Side-chain changes in a minibinder against a nucleotidyltransferase family protein

A tryptophan on a beta strand was the landmark of this site, with loops and helices supplying further aromatic and aliphatic side chains around it. The target was a nucleotidyltransferase family protein from Betaproteobacteria, and the binder was a 64-residue minibinder with four strands and a helix.

Target sequence: METAGGIVRALPLLEPVFWVAAGDVYAPGFAFSPDDVARFAASPALAHIWLVANPPHNPGGDFGLSDAGYARNLSAHDDTPRYTFSTIALYKQAFFADCGIPPGNPAGIKAPLAPLLRRGMDNGAVTATLYAGSWVDVGTPARLAELNSGDFSL

Starting binder: MEAFVERVRLKDGRVFELFSFEIPSGEVRFNPIAEDLIIDGREMFRAARALARRYRERLRALRQ

In silico complex, binder last:
Amino acid sequence: METAGGIVRALPLLEPVFWVAAGDVYAPGFAFSPDDVARFAASPALAHIWLVANPPHNPGGDFGLSDAGYARNLSAHDDTPRYTFSTIALYKQAFFADCGIPPGNPAGIKAPLAPLLRRGMDNGAVTATLYAGSWVDVGTPARLAELNSGDFSL
Amino acid sequence: MEAFVERVRLKDGRVFELFSFEIPSGEVRFNPIAEDLIIDGREMFRAARALARRYRERLRALRQ
Repeated sequence: METAGGIVRALPLLEPVFWVAAGDVYAPGFAFSPDDVARFAASPALAHIWLVANPPHNPGGDFGLSDAGYARNLSAHDDTPRYTFSTIALYKQAFFADCGIPPGNPAGIKAPLAPLLRRGMDNGAVTATLYAGSWVDVGTPARLAELNSGDFSL
Repeated sequence: MEAFVERVRLKDGRVFELFSFEIPSGEVRFNPIAEDLIIDGREMFRAARALARRYRERLRALRQ
């Protein structure tokens, strides 16, 4: 999961709509599409996240997805299917308003992103797409060596 | 399939290390490597086009 502290640190440098993706995630078919940016910017949502099928290390998943395209913060007793957050998302500046971290995060506060996403979901402010392409959580140095060597089996 | 590491300097001075490669459709894609990618939507689109051009240049150089 992306840390909210790092995102808030970057906010003074960012335009109203921006991408975030974790550095340890490999999604070879994912396109950072300007059409997705335009649609999200025009919507009332404050965040749009990409969900993926649950990997072996997260079989229960993170969040639900409604038929209308909203990400859902499901209660522990709700057995509606969950999906895994890919870490790839679009955000608006306003998503991070009132999160308890001053813009720019000059103190370097570390804060988890998942609670902010759950709060946004409870407020109806988070939409999602289920991404069907390959998604792999990889160790960056070892995986890069494999890819540069031509032994990569992607 | 060939893959390259690229260091991309953004307008605000931040630098991201990205991994670039070609998918079967012939399109060039990129993923962040070690640090979280946090980038404006419009700047990402410009970077994506530059990275695709850069990928082709590196591939040609490798095949000589």

Nothing was measured in a lab; every structure and every effect came from a computed prediction.

In the starting model, the binder's fourth strand paired with the target strand bearing that tryptophan, W19, while its second and third strands covered the target loop from G23 to F32. Each mutant was compared with the parent, meaning the best design up to that point, and its changes were discarded unless it became the new parent.

Mutant 1. Should the binder carry D12N, the prediction ran, its affinity would fall sharply. Binder D12 sat in a loop against target L13, and with asparagine there the complex could not be modelled reliably. The change kept the size and removed the charge, so a contact with leucine did not explain the loss.

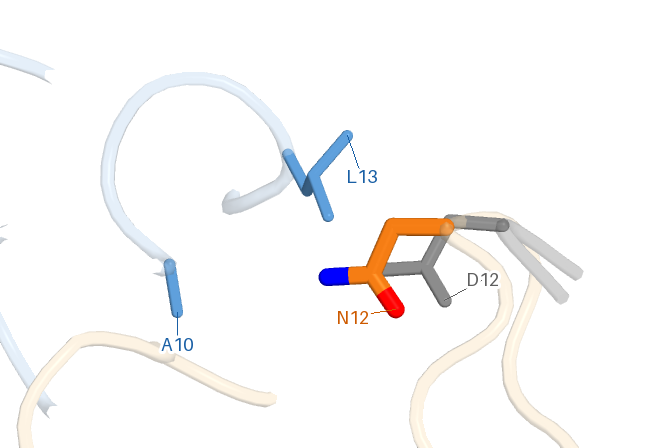
D12N overlaid on the parent's pose near target A10 and L13, with the old side chain gray, the new one orange and target residues blue. Here and below, any dashes link polar atoms that lie close in one sampled model; the description keeps to bonds found in a majority of the models.

Mutant 2. M1L/E35L/D40R left the design a far weaker predicted binder, with no dependable placement. In the parent, loop residue M1 had touched target F152, E35 had grazed target G23, and fourth-strand D40 had lain against target L14 and E15. Arginine might have seemed a good partner for that glutamate, but its effect could not be separated from those of the new leucines.

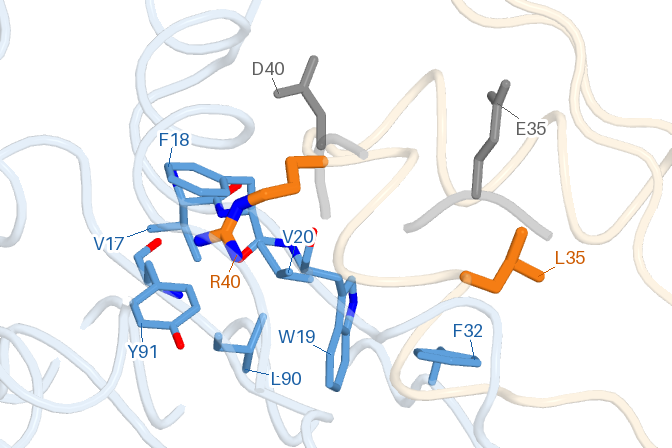
D40R and E35L overlaid on the parent's pose, with target V17 to V20 and F32.

Mutant 3. I39V was best thought of as a large downgrade to predicted binding. Binder I39, in the fourth strand, had hydrogen-bonded to target W19 backbone to backbone. Valine offered the same backbone groups and is also beta-branched, so that bond gave no clear reason why the mutant's position became uncertain.

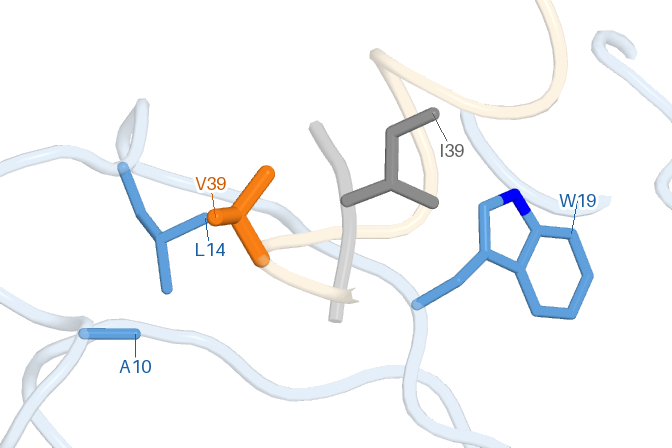
I39V on the parent's pose, with target A10, L14 and W19.

Mutant 4. With D40G, affinity was expected to drop steeply, and no trustworthy complex emerged. Binder D40 had touched target L14 and hydrogen-bonded to the backbone of target E15, at the price of bringing like charges together. Glycine removed the repulsion, but its flexibility and lack of a side chain may have loosened the end of the pairing strand.

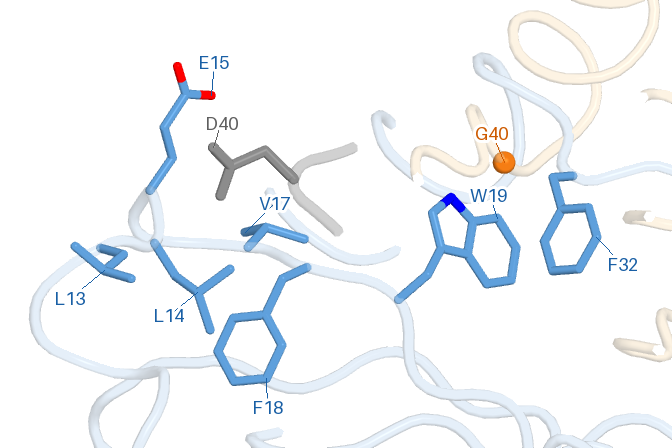
D40G on the parent's pose, with target L14, E15, V17 and W19.

Mutant 5. I23A made for a much weaker binder in the prediction, without a settled pose. Binder I23, in the second strand, had only brushed target P28, which hardly accounted for the result. Isoleucine favors strands more than alanine does, so it may have supported the binder's own fold.

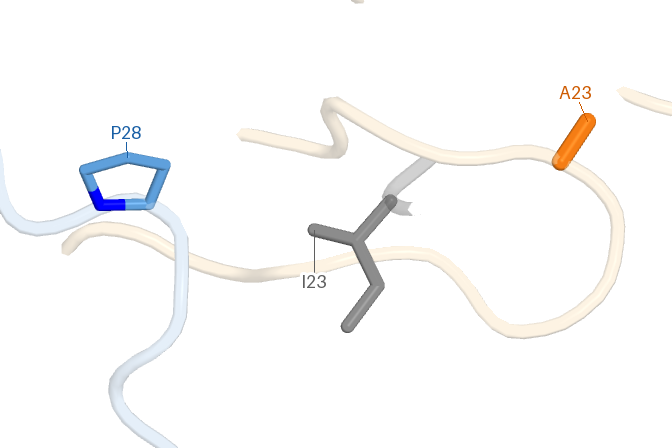
I23A on the parent's pose, beside target P28.

Mutant 6. F45E counted as a large upgrade to predicted binding, and this mutant became the parent. Position 45, early in the binder's helix, rested against target P34 both before and after, so the contact did not explain the gain. Possibly a partly exposed position suited a charged, helix-friendly residue better than an aromatic ring.

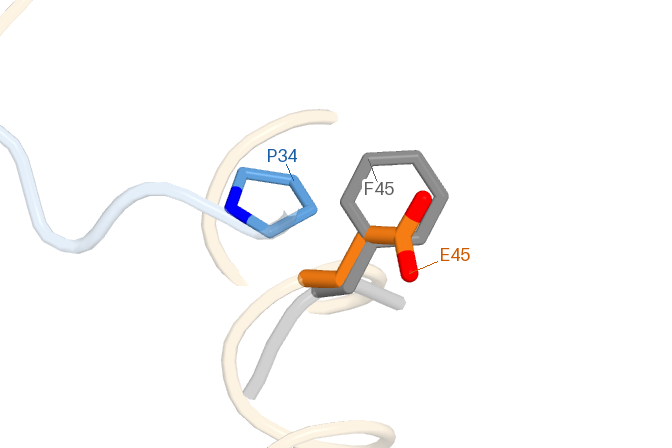
F45E beside target P34.

Mutant 7. If the binder carried M44A, its computed affinity fell a long way, and its placement became unreliable. From the helix, M44 had reached both target W19 and F32. Methionine's long, flexible side chain fits well against aromatic rings, and alanine was probably too short to fill that space.

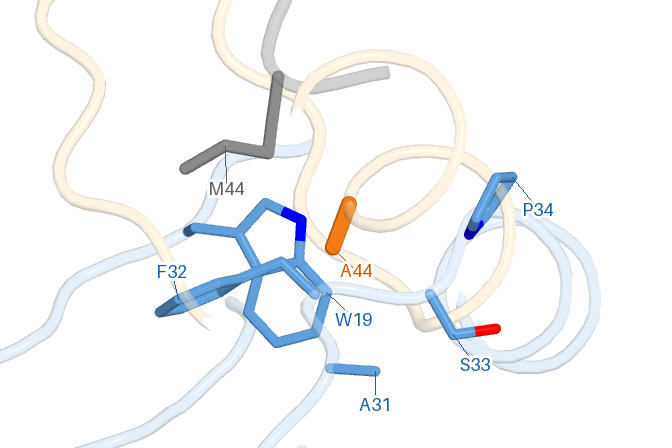
M44A on the parent's pose, with target W19 and A31 to P34.

Mutant 8. D40S left the design a stronger predicted binder and joined F45E in the parent. Serine gave up the contact with target L14 but still touched target E15 and hydrogen-bonded to its backbone. Elsewhere, binder R42 met target E15, and binder R9 gained a backbone hydrogen bond with target L154. Serine plausibly relieved the charge repulsion without glycine's floppiness, although glycine had been tried in a different parent.

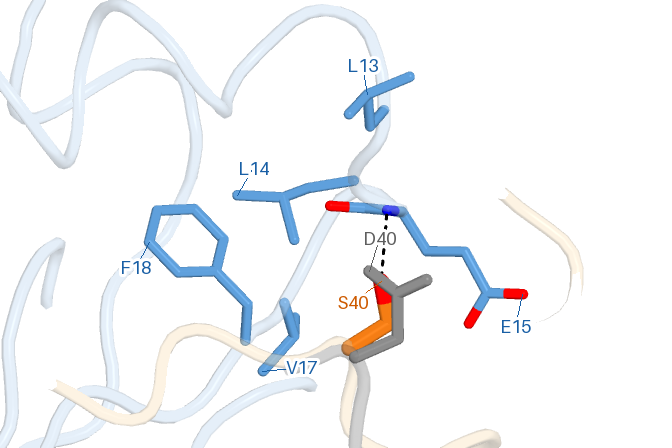
D40S with target L13, L14, E15, V17 and F18.

Mutant 9. A3K/R9W/R58T amounted to a severe downgrade to modelled binding, leaving no credible pose. Binder A3 had made no lasting contact, but first-strand R9 had paired with the backbone of target F152 and L154, and helix residue R58 had hydrogen-bonded to the backbone of target N148 and S149. The hold on the target's tail may have suffered, though no single change could be blamed.

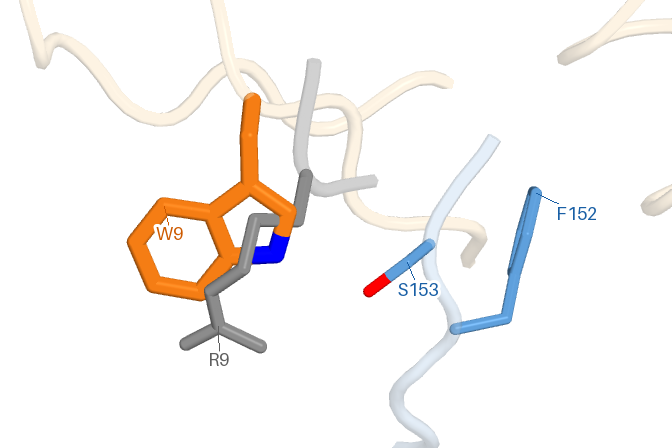
R9W on the parent's pose, with target F152 and S153.

Mutant 10. Were the binder to carry F30Y, its affinity was predicted to fall. This third-strand ring still lay against target F32, and tyrosine added a hydrogen bond to the backbone of target A31. Binder F21 and R29 also gained contacts with target Y26 and P28, respectively. These additions did not explain the decline; perhaps the new bond failed to repay the cost of stripping water from the hydroxyl.

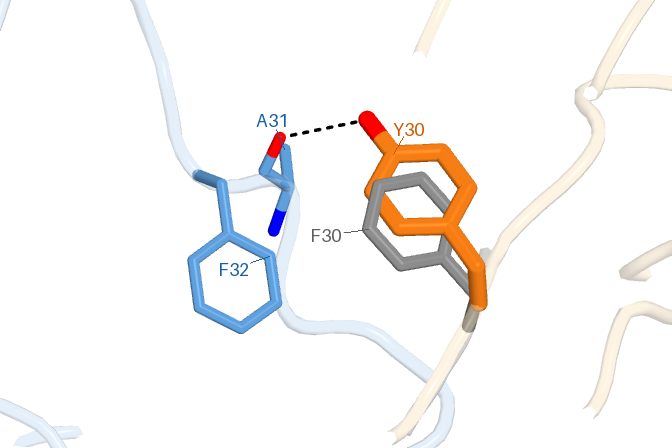
F30Y with target A31 and F32.

Mutant 11. F30P left a far weaker predicted binder that could not be placed with confidence. Proline removed the ring that had met target F32. It also lacks a backbone NH and fits poorly in strands, so it may have distorted the binder's sheet.

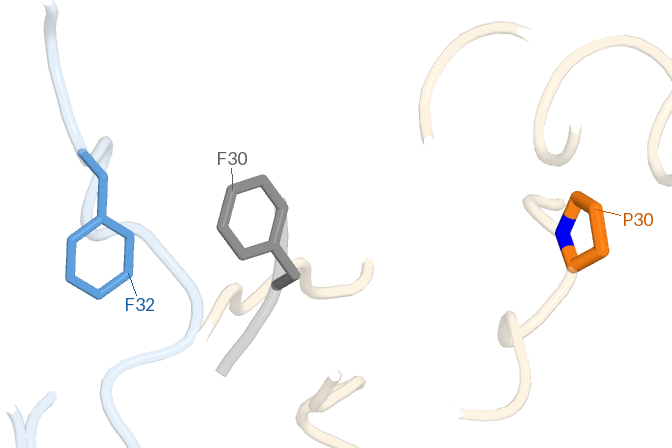
F30P on the parent's pose, beside target F32.

Mutant 12. V5L/R7K/R29V was a major downgrade to computed binding. In the first strand, V5 and R7 had paired with the backbone of target N148, G150 and F152, and R7 had formed a salt bridge with target D151. Afterwards L5 merely skimmed target N148, and K7 held no stable contact despite its charge. In the third strand, V29 lacked arginine's hydrogen bond to the backbone of target G29, and binder L37 also lost target F32. Any of these losses could have contributed.

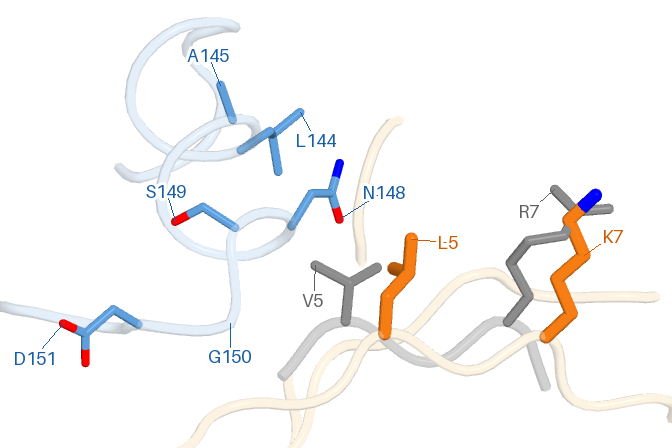
V5L and R7K with target L144, A145 and N148 to D151.

Mutant 13. With F21Y/D36P/R54K, affinity was expected to fall. Second-strand Y21 kept the contact with target P28. Proline in the loop removed a like charge near target E2, but also the hydrogen bond to the backbone of target G23. In the helix, positions 50 and 54 lost target F152, while binder N31 no longer rested against target A27. The losses seemingly outweighed any charge relief, with each change's share unknown.

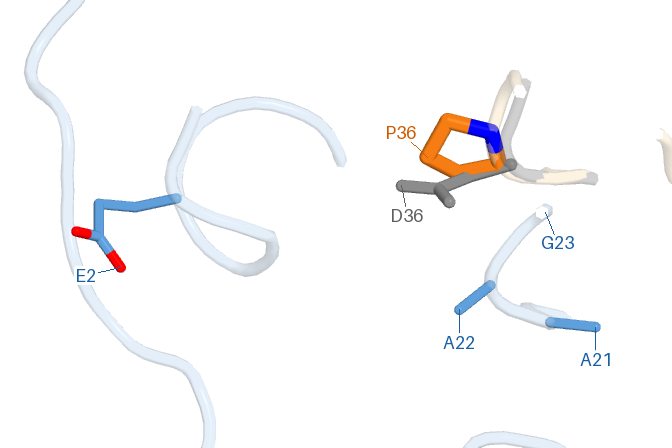
D36P with target E2, A21, A22 and G23.

Mutant 14. F19L left the design about as good a binder in the prediction, and the parent stood. Second-strand F19 had lain against target Y26, T140 and L144, whereas leucine only grazed target Y26 and L147. Binder V5 and R9 also slipped away from target S149 and S153. The aromatic ring was apparently dispensable when another hydrophobic side chain replaced it.

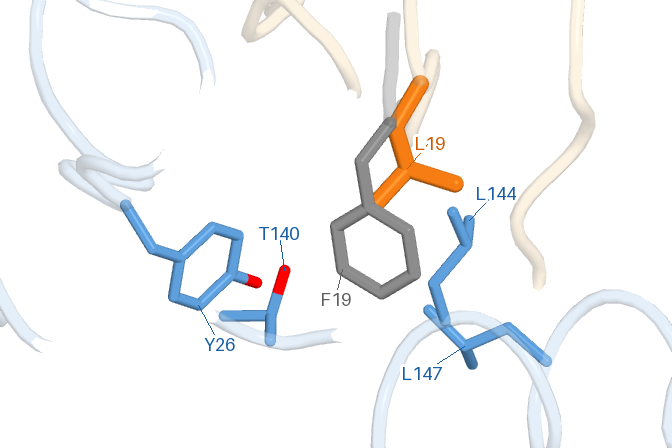
F19L with target Y26, T140, L144 and L147.

Mutant 15. R7F could be regarded as a large downgrade to predicted binding, with no reliable complex. Phenylalanine could not replace arginine's salt bridge to target D151, which may have steadied the first strand against the target's tail. Lysine had not held that contact in mutant 12 either, hinting that arginine's reach mattered, though other changes clouded that comparison.

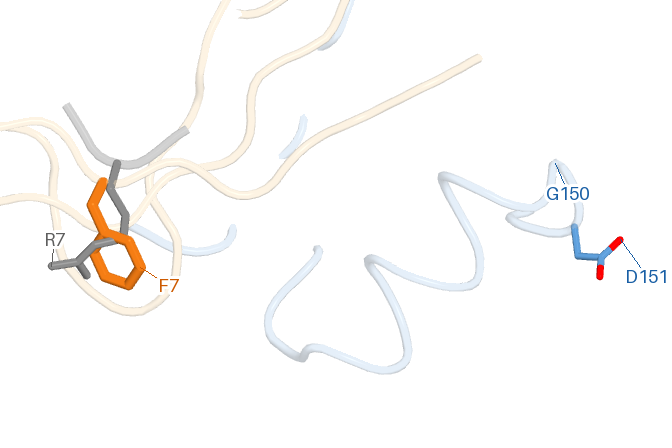
R7F on the parent's pose, with target G150 and D151.

Mutant 16. Should the binder carry P32Q, the model indicated, its affinity would plunge. Binder P32, at the end of the third strand, had nestled against target G23, and the mutant found no convincing pose. A compact ring can approach glycine closely, and its rigidity may also have shaped the binder loop that followed.

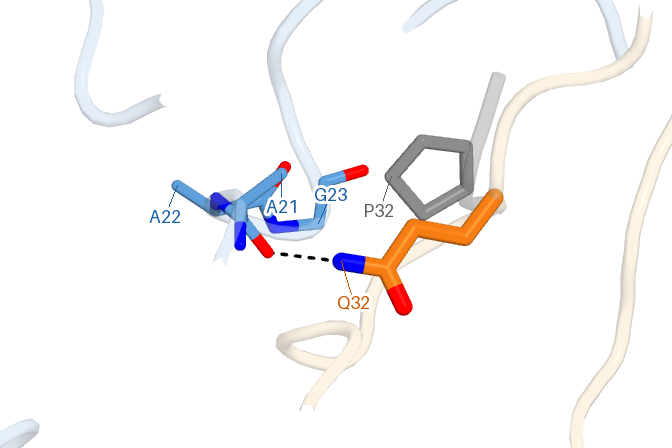
P32Q on the parent's pose, with target A21, A22 and G23.

Mutant 17. R14V produced a much weaker predicted binder. Second-strand R14 had leaned on target L13, probably through the hydrocarbon stretch of its long side chain, and the shorter valine made no persistent contact. Binder V5 and E6 also lost contacts with the target's tail while F21 gained target Y26, suggesting that the whole sheet had shifted.

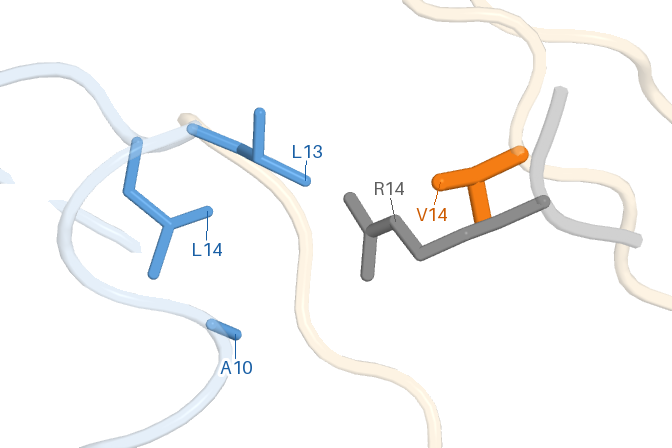
R14V with target A10, L13 and L14.

Mutant 18. G41L/E45H/A47Q came out as a heavy downgrade to modelled binding, and the pose was unresolved. All three lay in the helix, where G41 had made a backbone hydrogen bond with target V17, E45 had met target P34, and A47 had met target L154. Leucine may have crowded the close approach that glycine allowed, but that change was never tried alone.

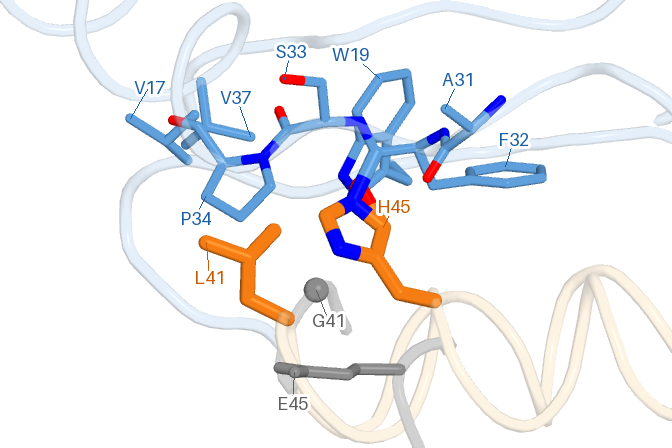
G41L and E45H on the parent's pose, with target V17, W19, F32, P34 and V37.

Mutant 19. When the binder carried F19L/I39V/A47I, its predicted affinity rose, and all three changes were kept. L19 sat against target Y26 and L144, and V39 preserved the backbone bond with target W19. I47 had no consistent target contact, and binder L37 lost target F32, so the contacts did not explain the gain. F19L alone had been neutral, I39V had been very harmful in the starting design, and A47I was never isolated. The credit therefore went to the combination in this parent.

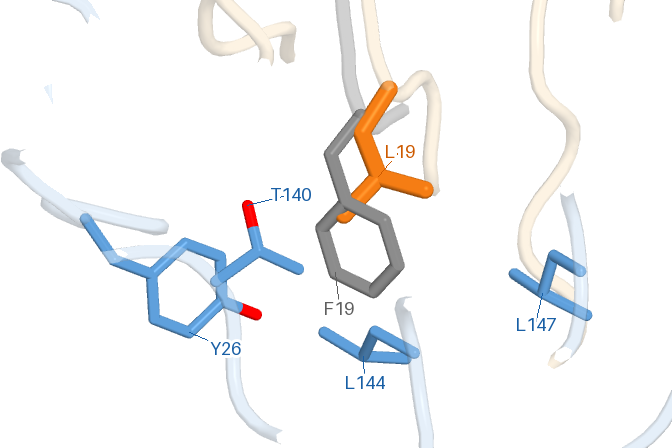
F19L in the triple mutant, with target Y26, T140, L144 and L147.

The best design overall was mutant 19, which differed from the start by F19L/I39V/D40S/F45E/A47I. It ranked far above the starting binder in predicted binding, and its interface was modelled with confidence.

Final binder: MEAFVERVRLKDGRVFELLSFEIPSGEVRFNPIAEDLIVSGREMERIARALARRYRERLRALRQ

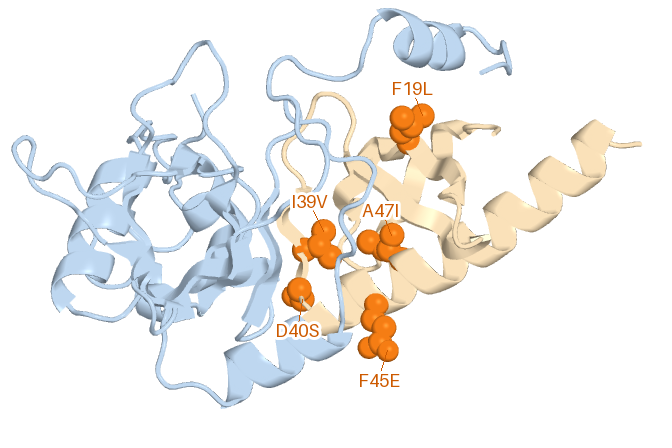
The whole final complex, with the target pale blue, the binder pale orange and the side chains that differ from the start as orange spheres.

The predictions favored a binder that paired backbone to backbone with the target's tryptophan strand, using positions 37, 39 and 41 against target A21, W19 and V17. Nonpolar side chains surrounded that pairing: binder I38 against target I7, L14 and V20, a long M44 against target W19 and F32, F30 against target F32, and a compact P32 against target G23. Position 19 accepted phenylalanine or leucine, while the worth of valine at 39 depended on the rest of the sequence.

Around the edge, the predictions favored a small, uncharged serine at 40 beside target E15, which formed a salt bridge with binder R42 in the final model. They also preferred glutamate over phenylalanine at 45, and the retention of binder D12 and R14 near target L13, along with I23 and R7, although those two were not among the final contacts. The changes to avoid were shortening the side chains at 14, 23 or 44, putting glycine at 40, proline or tyrosine at 30, or glutamine at 32, and trading the arginine at 7 for phenylalanine.